Student: The target is the PNT domain of human GA-binding protein alpha chain: AALEGYRKEQERLGIPYDPIQWSTDQVLHWVVWVMKEFSMTDIDLTTLNISGRELCSLNQEDFFQRVPRGEILWSHLELLRKYV

The starting antibody Fv, numbered sequentially along each chain, is: VH: QITLKESGPTLVKPTQTLTLTCTFSGFSLDTDPGAVSWIRQPPGKALEWLASIWGLDPIVYNPSLKSRLTVTKDTSKNQVVLTMTNMDPVDTATYYCARMRGFYIAYWGQGTLVTVSS VL: DIQMTQSPSSLSTSVGDRVTITCRASQDVRNKLAWYQQKPGKAPKLLIYDATSLQSGVASRFSGSGSGTDFTFTISSLQPEDVATYFCQQSLSFPLTFGQGTKLEIK

The two are predicted to dock like this:
Amino acid sequence: AALEGYRKEQERLGIPYDPIQWSTDQVLHWVVWVMKEFSMTDIDLTTLNISGRELCSLNQEDFFQRVPRGEILWSHLELLRKYV
Amino acid sequence: QITLKESGPTLVKPTQTLTLTCTFSGFSLDTDPGAVSWIRQPPGKALEWLASIWGLDPIVYNPSLKSRLTVTKDTSKNQVVLTMTNMDPVDTATYYCARMRGFYIAYWGQGTLVTVSS
Amino acid sequence: DIQMTQSPSSLSTSVGDRVTITCRASQDVRNKLAWYQQKPGKAPKLLIYDATSLQSGVASRFSGSGSGTDFTFTISSLQPEDVATYFCQQSLSFPLTFGQGTKLEIK
Repeated sequence: AALEGYRKEQERLGIPYDPIQWSTDQVLHWVVWVMKEFSMTDIDLTTLNISGRELCSLNQEDFFQRVPRGEILWSHLELLRKYV
Repeated sequence: QITLKESGPTLVKPTQTLTLTCTFSGFSLDTDPGAVSWIRQPPGKALEWLASIWGLDPIVYNPSLKSRLTVTKDTSKNQVVLTMTNMDPVDTATYYCARMRGFYIAYWGQGTLVTVSS
Repeated sequence: DIQMTQSPSSLSTSVGDRVTITCRASQDVRNKLAWYQQKPGKAPKLLIYDATSLQSGVASRFSGSGSGTDFTFTISSLQPEDVATYFCQQSLSFPLTFGQGTKLEIK
């Protein structure tokens, strides 16, 4: 269900299934999509101004240091990576 | 070939509202991740970022100007429109629209000089 | 807001000379810094991003270094076509902010 929503967006835009391959703009697209889908506010888009490679190198502690209120983003990223 | 071009009036009077249109080609906000931004440069002074807009909903404004700025888009026409209210002579600048890569400015329009004078 | 301060404000030097321009951020911007070239009457052009990465199509004589708050832009051997104003931009946080520029001239 949650996985399928972004998979359709990835297919529409040609965004790689594996987040490690994302450009910075694809990371930002994913962040904005999750924010919109889950009605999130107050995430500064510059907090994840990084490539997919850098994003996937973050452990949980590093991720939440960048994005303190990023629980939904983290969970969604873990889901995307699990079902590559 | 990504290109962007600014259009609109080159002279406005104090207190009037400025409306500039950015028409771009080589990408679409609907299908290509990345923002379009407005930046201005007063003569002989530093560049000032005004706003950024993405294909999904977010628009981010420079907080110092946000009460005066509105950015809208028409993705089917590949256009982004800047509206800036209550123009003042200090707002005289070259106004650029630009295609972002992340938060760096990868492609710039040619710019349009807007003069605010009585 | 993160203030970007460049040094020097202007610089006049000879073809073939090494040029160094510095940029200081008022807060740590990590490596989120770009350098632009703006020739008179033209829109700026991106040269360096992420402090050290050369934009595609940009000559190898241009380079950047530094992290945190202190950054350096270098032209290894000045060419006549390098006459321009150069400025930095931080992309760590909104509002995105620019240095005031360094005007480079040839003697």

Tutor: The structures, and every verdict on whether a mutation strengthens, weakens or maintains binding, are computed rather than measured.

Student: What does H:F103L, in the heavy chain's CDR-H3 loop, do?

Tutor: This candidate is predicted to bind more tightly and becomes the working design. The phenylalanine rests against the target's L28, L45, T46 and N49. Leucine keeps only T46 and N49, but adds a backbone hydrogen bond to N49, while the light chain's L:K32 and L:S91 lose some contact with that residue. A smaller side chain may let the loop settle more comfortably.

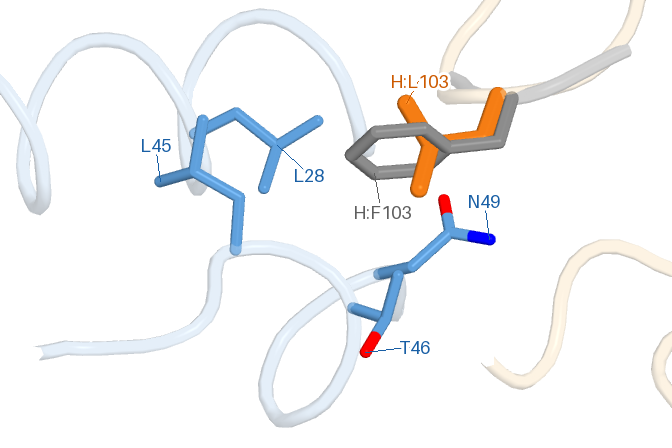
H:F103L beside target L28, L45, T46 and N49, with the old side chain gray, the new one orange and the target's residues blue. Only one of the repeated predictions is pictured each time, with dashes for its possible hydrogen bonds; the text counts only contacts that most of the models share.

Student: And next door, H:G102T?

Tutor: It is strongly disfavored by the calculation, so glycine stays. The glycine backbone hydrogen-bonds to the target's D25. With threonine, the model cannot place the binder reliably, so there are no new contacts to interpret. The loop may lack room for a side chain here, or need a backbone shape that glycine adopts easily.

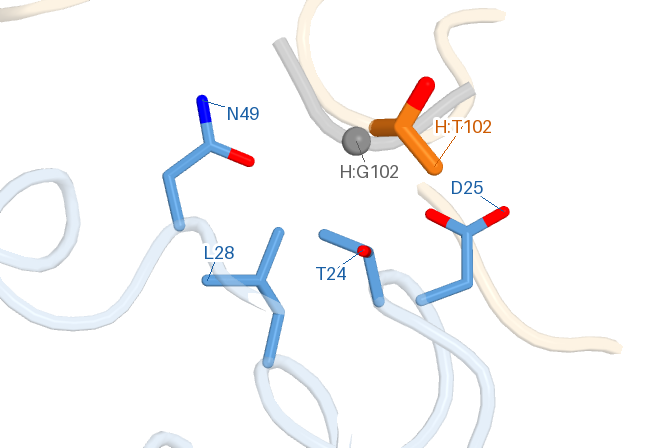
H:G102T with target T24, D25, L28 and N49.

Student: How does H:T31K fare in CDR-H1?

Tutor: Predicted binding is about the same, and the mutation is not kept. Threonine only grazes the target's R12 and L13, and lysine merely brushes L13. Contacts shift elsewhere, with L:R30 gaining a salt bridge to target E54 and H:L103 losing its backbone bond to target N49, to no net benefit.

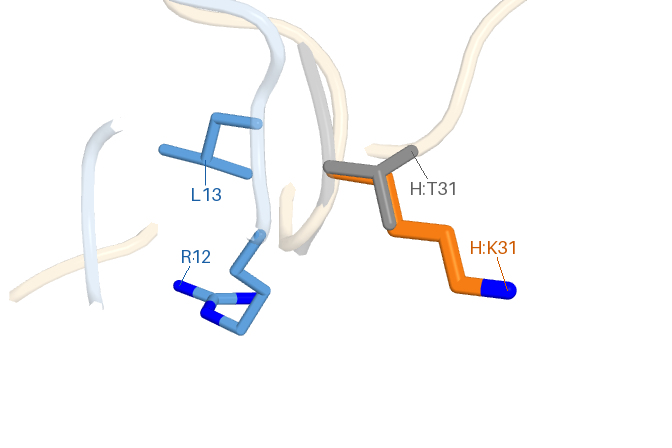
H:T31K near target R12 and L13.

Student: What about L:R30S in CDR-L1?

Tutor: The calculation has no real preference, so arginine remains. It lies near the target's R66, another positive charge. Serine removes that pairing but makes no lasting contact of its own, which suggests that any repulsion costs little.

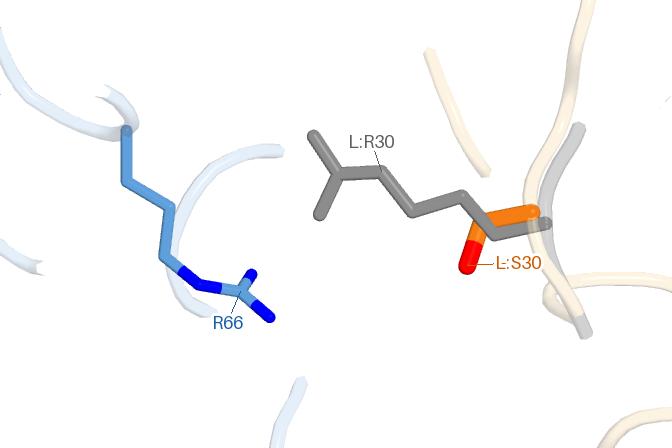
L:R30S with target R66.

Student: What happens with H:L56Y in CDR-H2?

Tutor: By the model, this candidate is far less likely to bind, and it is set aside. Leucine lies against H29, V32 and W33 on a target helix. Tyrosine keeps those contacts, reaches target K36 and hydrogen-bonds to target E9, R12 and H29. These contacts do not explain the drop. Perhaps fitting the larger ring, or taking its hydroxyl out of water, costs more than the bonds return.

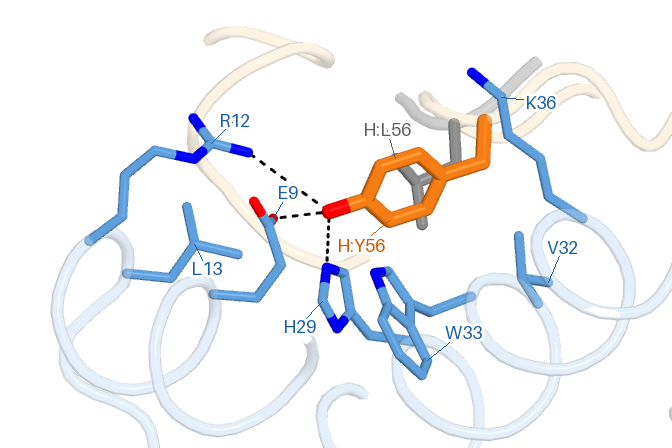
H:L56Y among target E9, R12, H29, V32, W33 and K36.

Student: And L:L92G in CDR-L3?

Tutor: It is slightly favored by the calculation and joins the working design. Leucine and glycine both hydrogen-bond to the target's T46 through the backbone, so that bond needs no side chain. Meanwhile H:L103 gains contact with target L28, and L:R30 bonds to the backbone of target T46. Removing bulk may help the neighboring loops sit a little better.

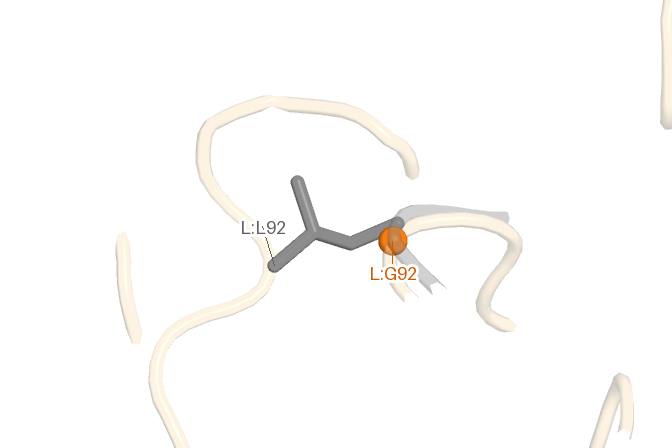
L:L92G, with no target residue close enough to be drawn.

Student: What does H:W54V do in CDR-H2?

Tutor: The candidate is predicted to bind more weakly, so tryptophan stays. Tryptophan leans on the target's L45, while valine touches both V32 and L45. Salt bridges appear elsewhere, but H:L56 loses target H29 and V32, and H:P33 loses target D25. The short, branched valine may support the surrounding loops less well.

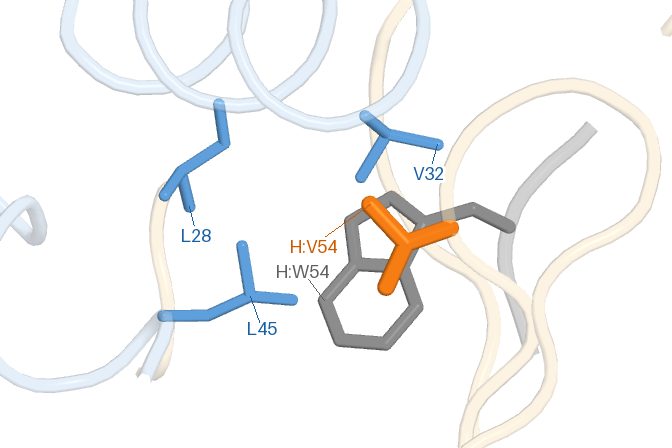
H:W54V with target L28, V32 and L45.

Student: How about H:T31W?

Tutor: It is about as likely to bind, by the model, and is not adopted. Tryptophan lies against the target's R12, which threonine hardly reaches. H:D57 gains a salt bridge to target K36, while L:R30 loses its bond to target T46. Covering more surface here seems to earn little.

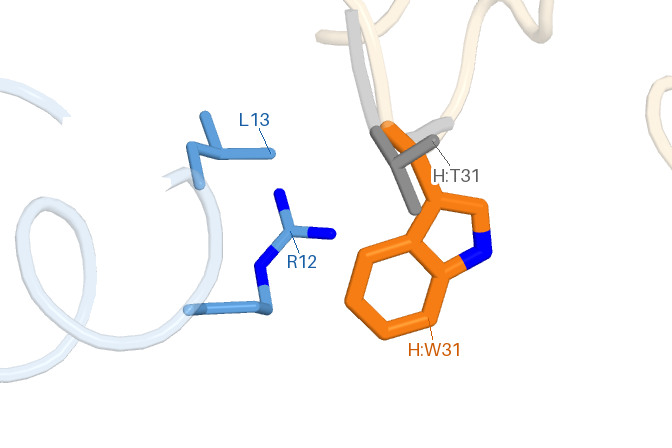
H:T31W beside target R12 and L13.

Student: What comes of H:P33Y + H:G34R + L:K32Y, in CDR-H1 and CDR-L1?

Tutor: Predicted binding is much weaker, and none of them is kept. H:Y33 retains proline's contacts with target D25, Q26 and H29, adds L13 and I15, and hydrogen-bonds to Q26. H:R34 forms a salt bridge with target D25, which glycine only skims. L:Y32 trades lysine's bond to the target's N49 backbone for contact with N49 and I50 and a hydrogen bond to R66.

Elsewhere, H:L103 loses its backbone bond to target N49, and L:R30 its bond to target T46. Those losses, or the loss of proline's rigidity, might outweigh the gains, but this candidate cannot assign blame to one mutation.

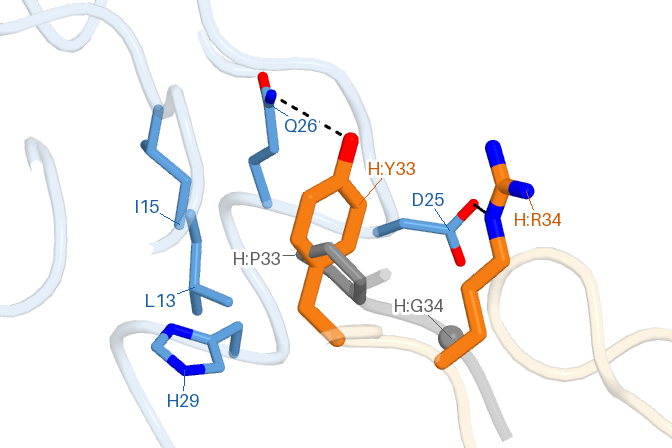
H:P33Y + H:G34R with target L13, I15, D25, Q26 and H29.

Student: And H:D30E + H:G55S + H:P58Y, in CDR-H1 and CDR-H2?

Tutor: This combination is more likely to bind, by the model, and becomes the working design. H:E30 keeps aspartate's salt bridge and backbone hydrogen bond to the target's R12. H:S55 lightly brushes target H29 and V32, where glycine has no stable contact. H:Y58 extends proline's contact with target V32 to M35 and L45. Nearby, H:T31 settles against target L13, and H:L56 exchanges target H29 for K36.

An aromatic ring covering that hydrophobic patch is a plausible source of the gain, though the mutations arrive together and none can take sole credit.

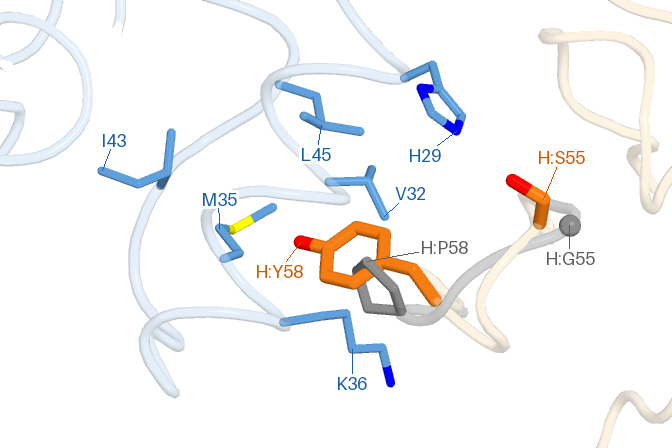
H:G55S + H:P58Y with target H29, V32, M35, K36, I43 and L45.

Student: Back in CDR-H3, what does H:L103T do?

Tutor: It leaves predicted binding essentially level, so leucine is retained. Threonine gives up the target's L28 but keeps T46, N49 and the backbone bond to N49. It also adds a hydrogen bond to N49, as L:S91 loses its own. A compact polar residue apparently serves about as well as leucine.

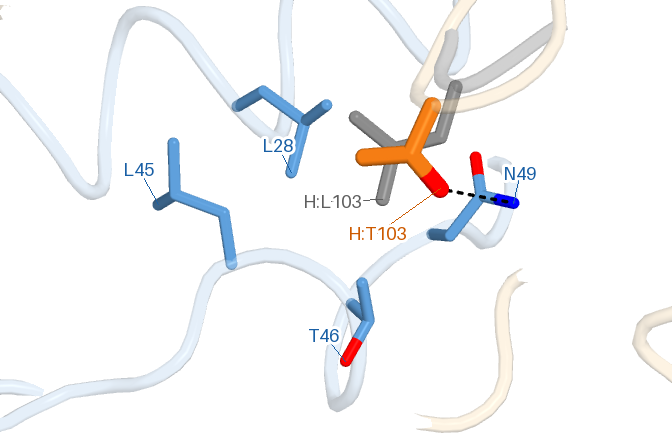
H:L103T against target L28, L45, T46 and N49.

Student: What about H:T31N?

Tutor: The calculation neither favors nor disfavors it, and threonine stays. Asparagine replaces contact with the target's L13 by a hydrogen bond to R12, seemingly an even trade.

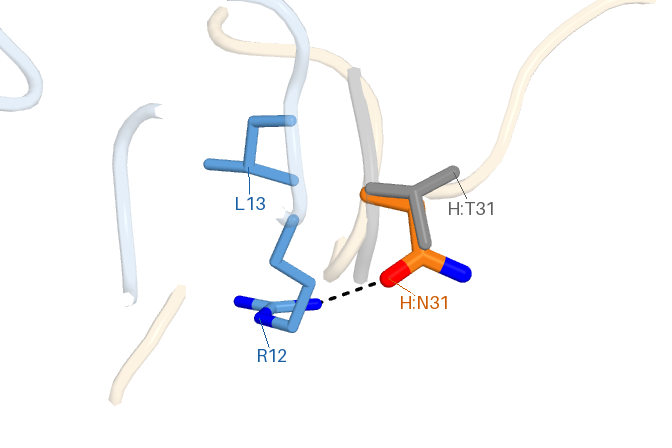
H:T31N next to target R12 and L13.

Student: How does H:G34R do alone?

Tutor: The candidate is expected to bind about as tightly, and is not carried forward. Where glycine scarcely meets the target's D25, arginine lies against it and forms a salt bridge. The cost of stripping water from both charges may cancel their attraction. This also suggests that arginine alone does not account for the large drop with H:P33Y + H:G34R + L:K32Y, although the working design has changed since.

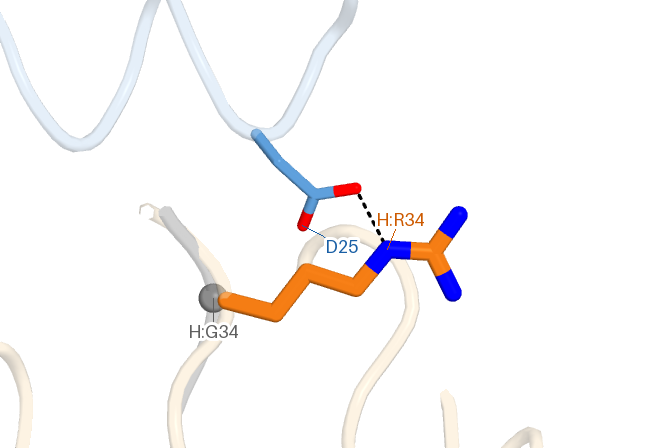
H:G34R with target D25.

Student: What is the result of H:T31F + H:L103H + L:G92T?

Tutor: The set is disfavored by the calculation, so the working design stands. H:F31 touches the target's L13 as threonine does, and L:T92 preserves the backbone bond to target T46. H:H103 keeps target T46 and N49, and gains contact with L45 and a bond to its backbone, but loses L28 and the backbone bond to N49. That resembles the earlier phenylalanine, so a ring may fit less well here. Restoring a side chain at L:92 could also contribute, and the effects cannot be separated.

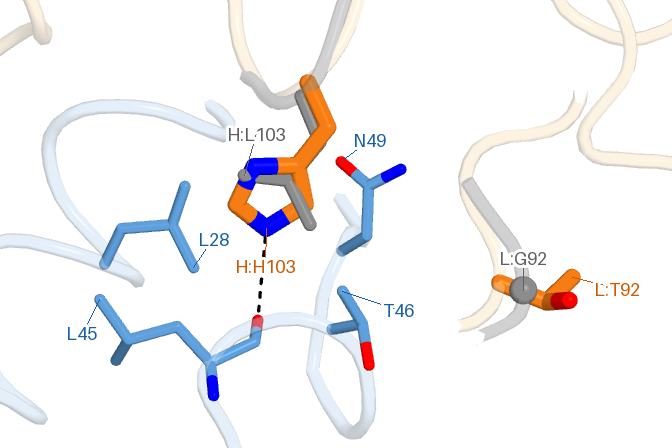
H:L103H + L:G92T with target L28, L45, T46 and N49.

Student: And H:R101K in CDR-H3?

Tutor: Modelled binding hardly moves, and arginine is kept. Both side chains are positive and make only glancing contact with the target's D25, which may be why they are interchangeable. H:T31 loses its contact with target L13 at no evident cost.

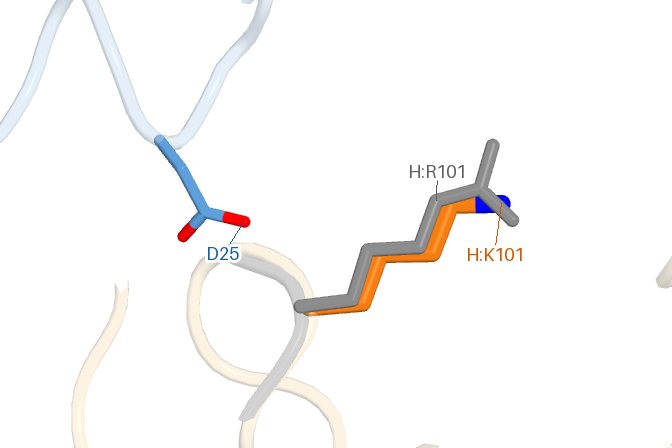
H:R101K near target D25.

Student: What happens with H:T31M + H:W54L + H:L56D?

Tutor: By the model, this candidate is about equally likely to bind, and it is not adopted. H:M31 touches the target's R12 as well as L13. H:L54 holds tryptophan's contact with target L45. H:D56 loses target V32 and W33 but keeps the contact and backbone bond with K36, which H:Y58 now touches too. Neither H:W54 nor H:L56 seems indispensable in this setting, though gains and losses within the set could be cancelling.

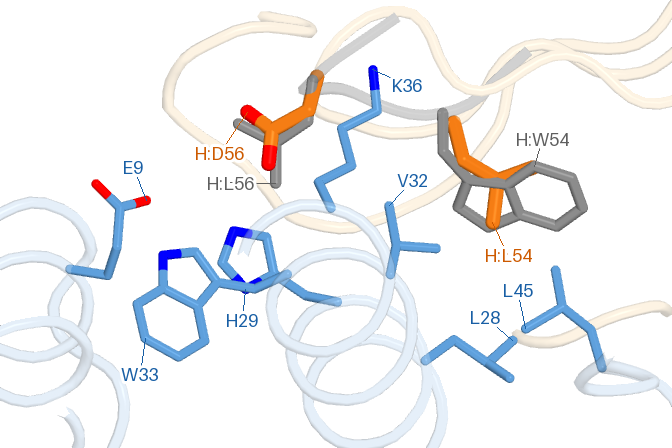
H:W54L + H:L56D with target L28, H29, V32, W33, K36 and L45.

Student: Which design comes out best overall?

Tutor: The one carrying H:D30E + H:G55S + H:P58Y + H:F103L + L:L92G. By the model, it is far more likely to bind than the starting design, and its interface is predicted with confidence. Its sequence is: VH: QITLKESGPTLVKPTQTLTLTCTFSGFSLETDPGAVSWIRQPPGKALEWLASIWSLDYIVYNPSLKSRLTVTKDTSKNQVVLTMTNMDPVDTATYYCARMRGLYIAYWGQGTLVTVSS VL: DIQMTQSPSSLSTSVGDRVTITCRASQDVRNKLAWYQQKPGKAPKLLIYDATSLQSGVASRFSGSGSGTDFTFTISSLQPEDVATYFCQQSGSFPLTFGQGTKLEIK

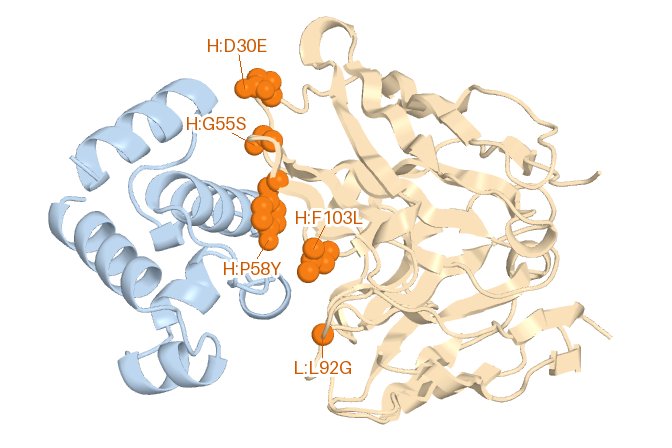
The whole final complex, with the target pale blue, the binder pale orange and the side chains that differ from the start as orange spheres.

Student: So what does this target want from a binder?

Tutor: The predictions favor hydrophobic cover over the target's V32, W33, M35 and L45, supplied by H:W54, H:L56 and H:Y58, with the tyrosine supported only as part of a combination. Alongside, an acidic residue at H:30 pairs with target R12, and H:P33 rests on target D25, Q26 and H29.

They also favor compact residues where the binder's backbone makes the hydrogen bonds: glycine at H:102 for target D25, leucine or threonine at H:103 for target N49 and, by a slight margin, glycine at L:92 for target T46. L:K32 and L:S91 add polar contacts to target N49, and L:F94 covers target L45 and T46.

The calculation argues most clearly against threonine at H:102 and tyrosine at H:56, and also against valine at H:54 and phenylalanine at H:103. The sets H:P33Y + H:G34R + L:K32Y and H:T31F + H:L103H + L:G92T are disfavored as groups. H:31 tolerates varied side chains without benefit, and neither adding a positive charge at H:34 nor removing one at L:30 helps. Extra contacts alone are a poor guide here: the predictions favor covering the hydrophobic patch while leaving the loops room to make their backbone bonds.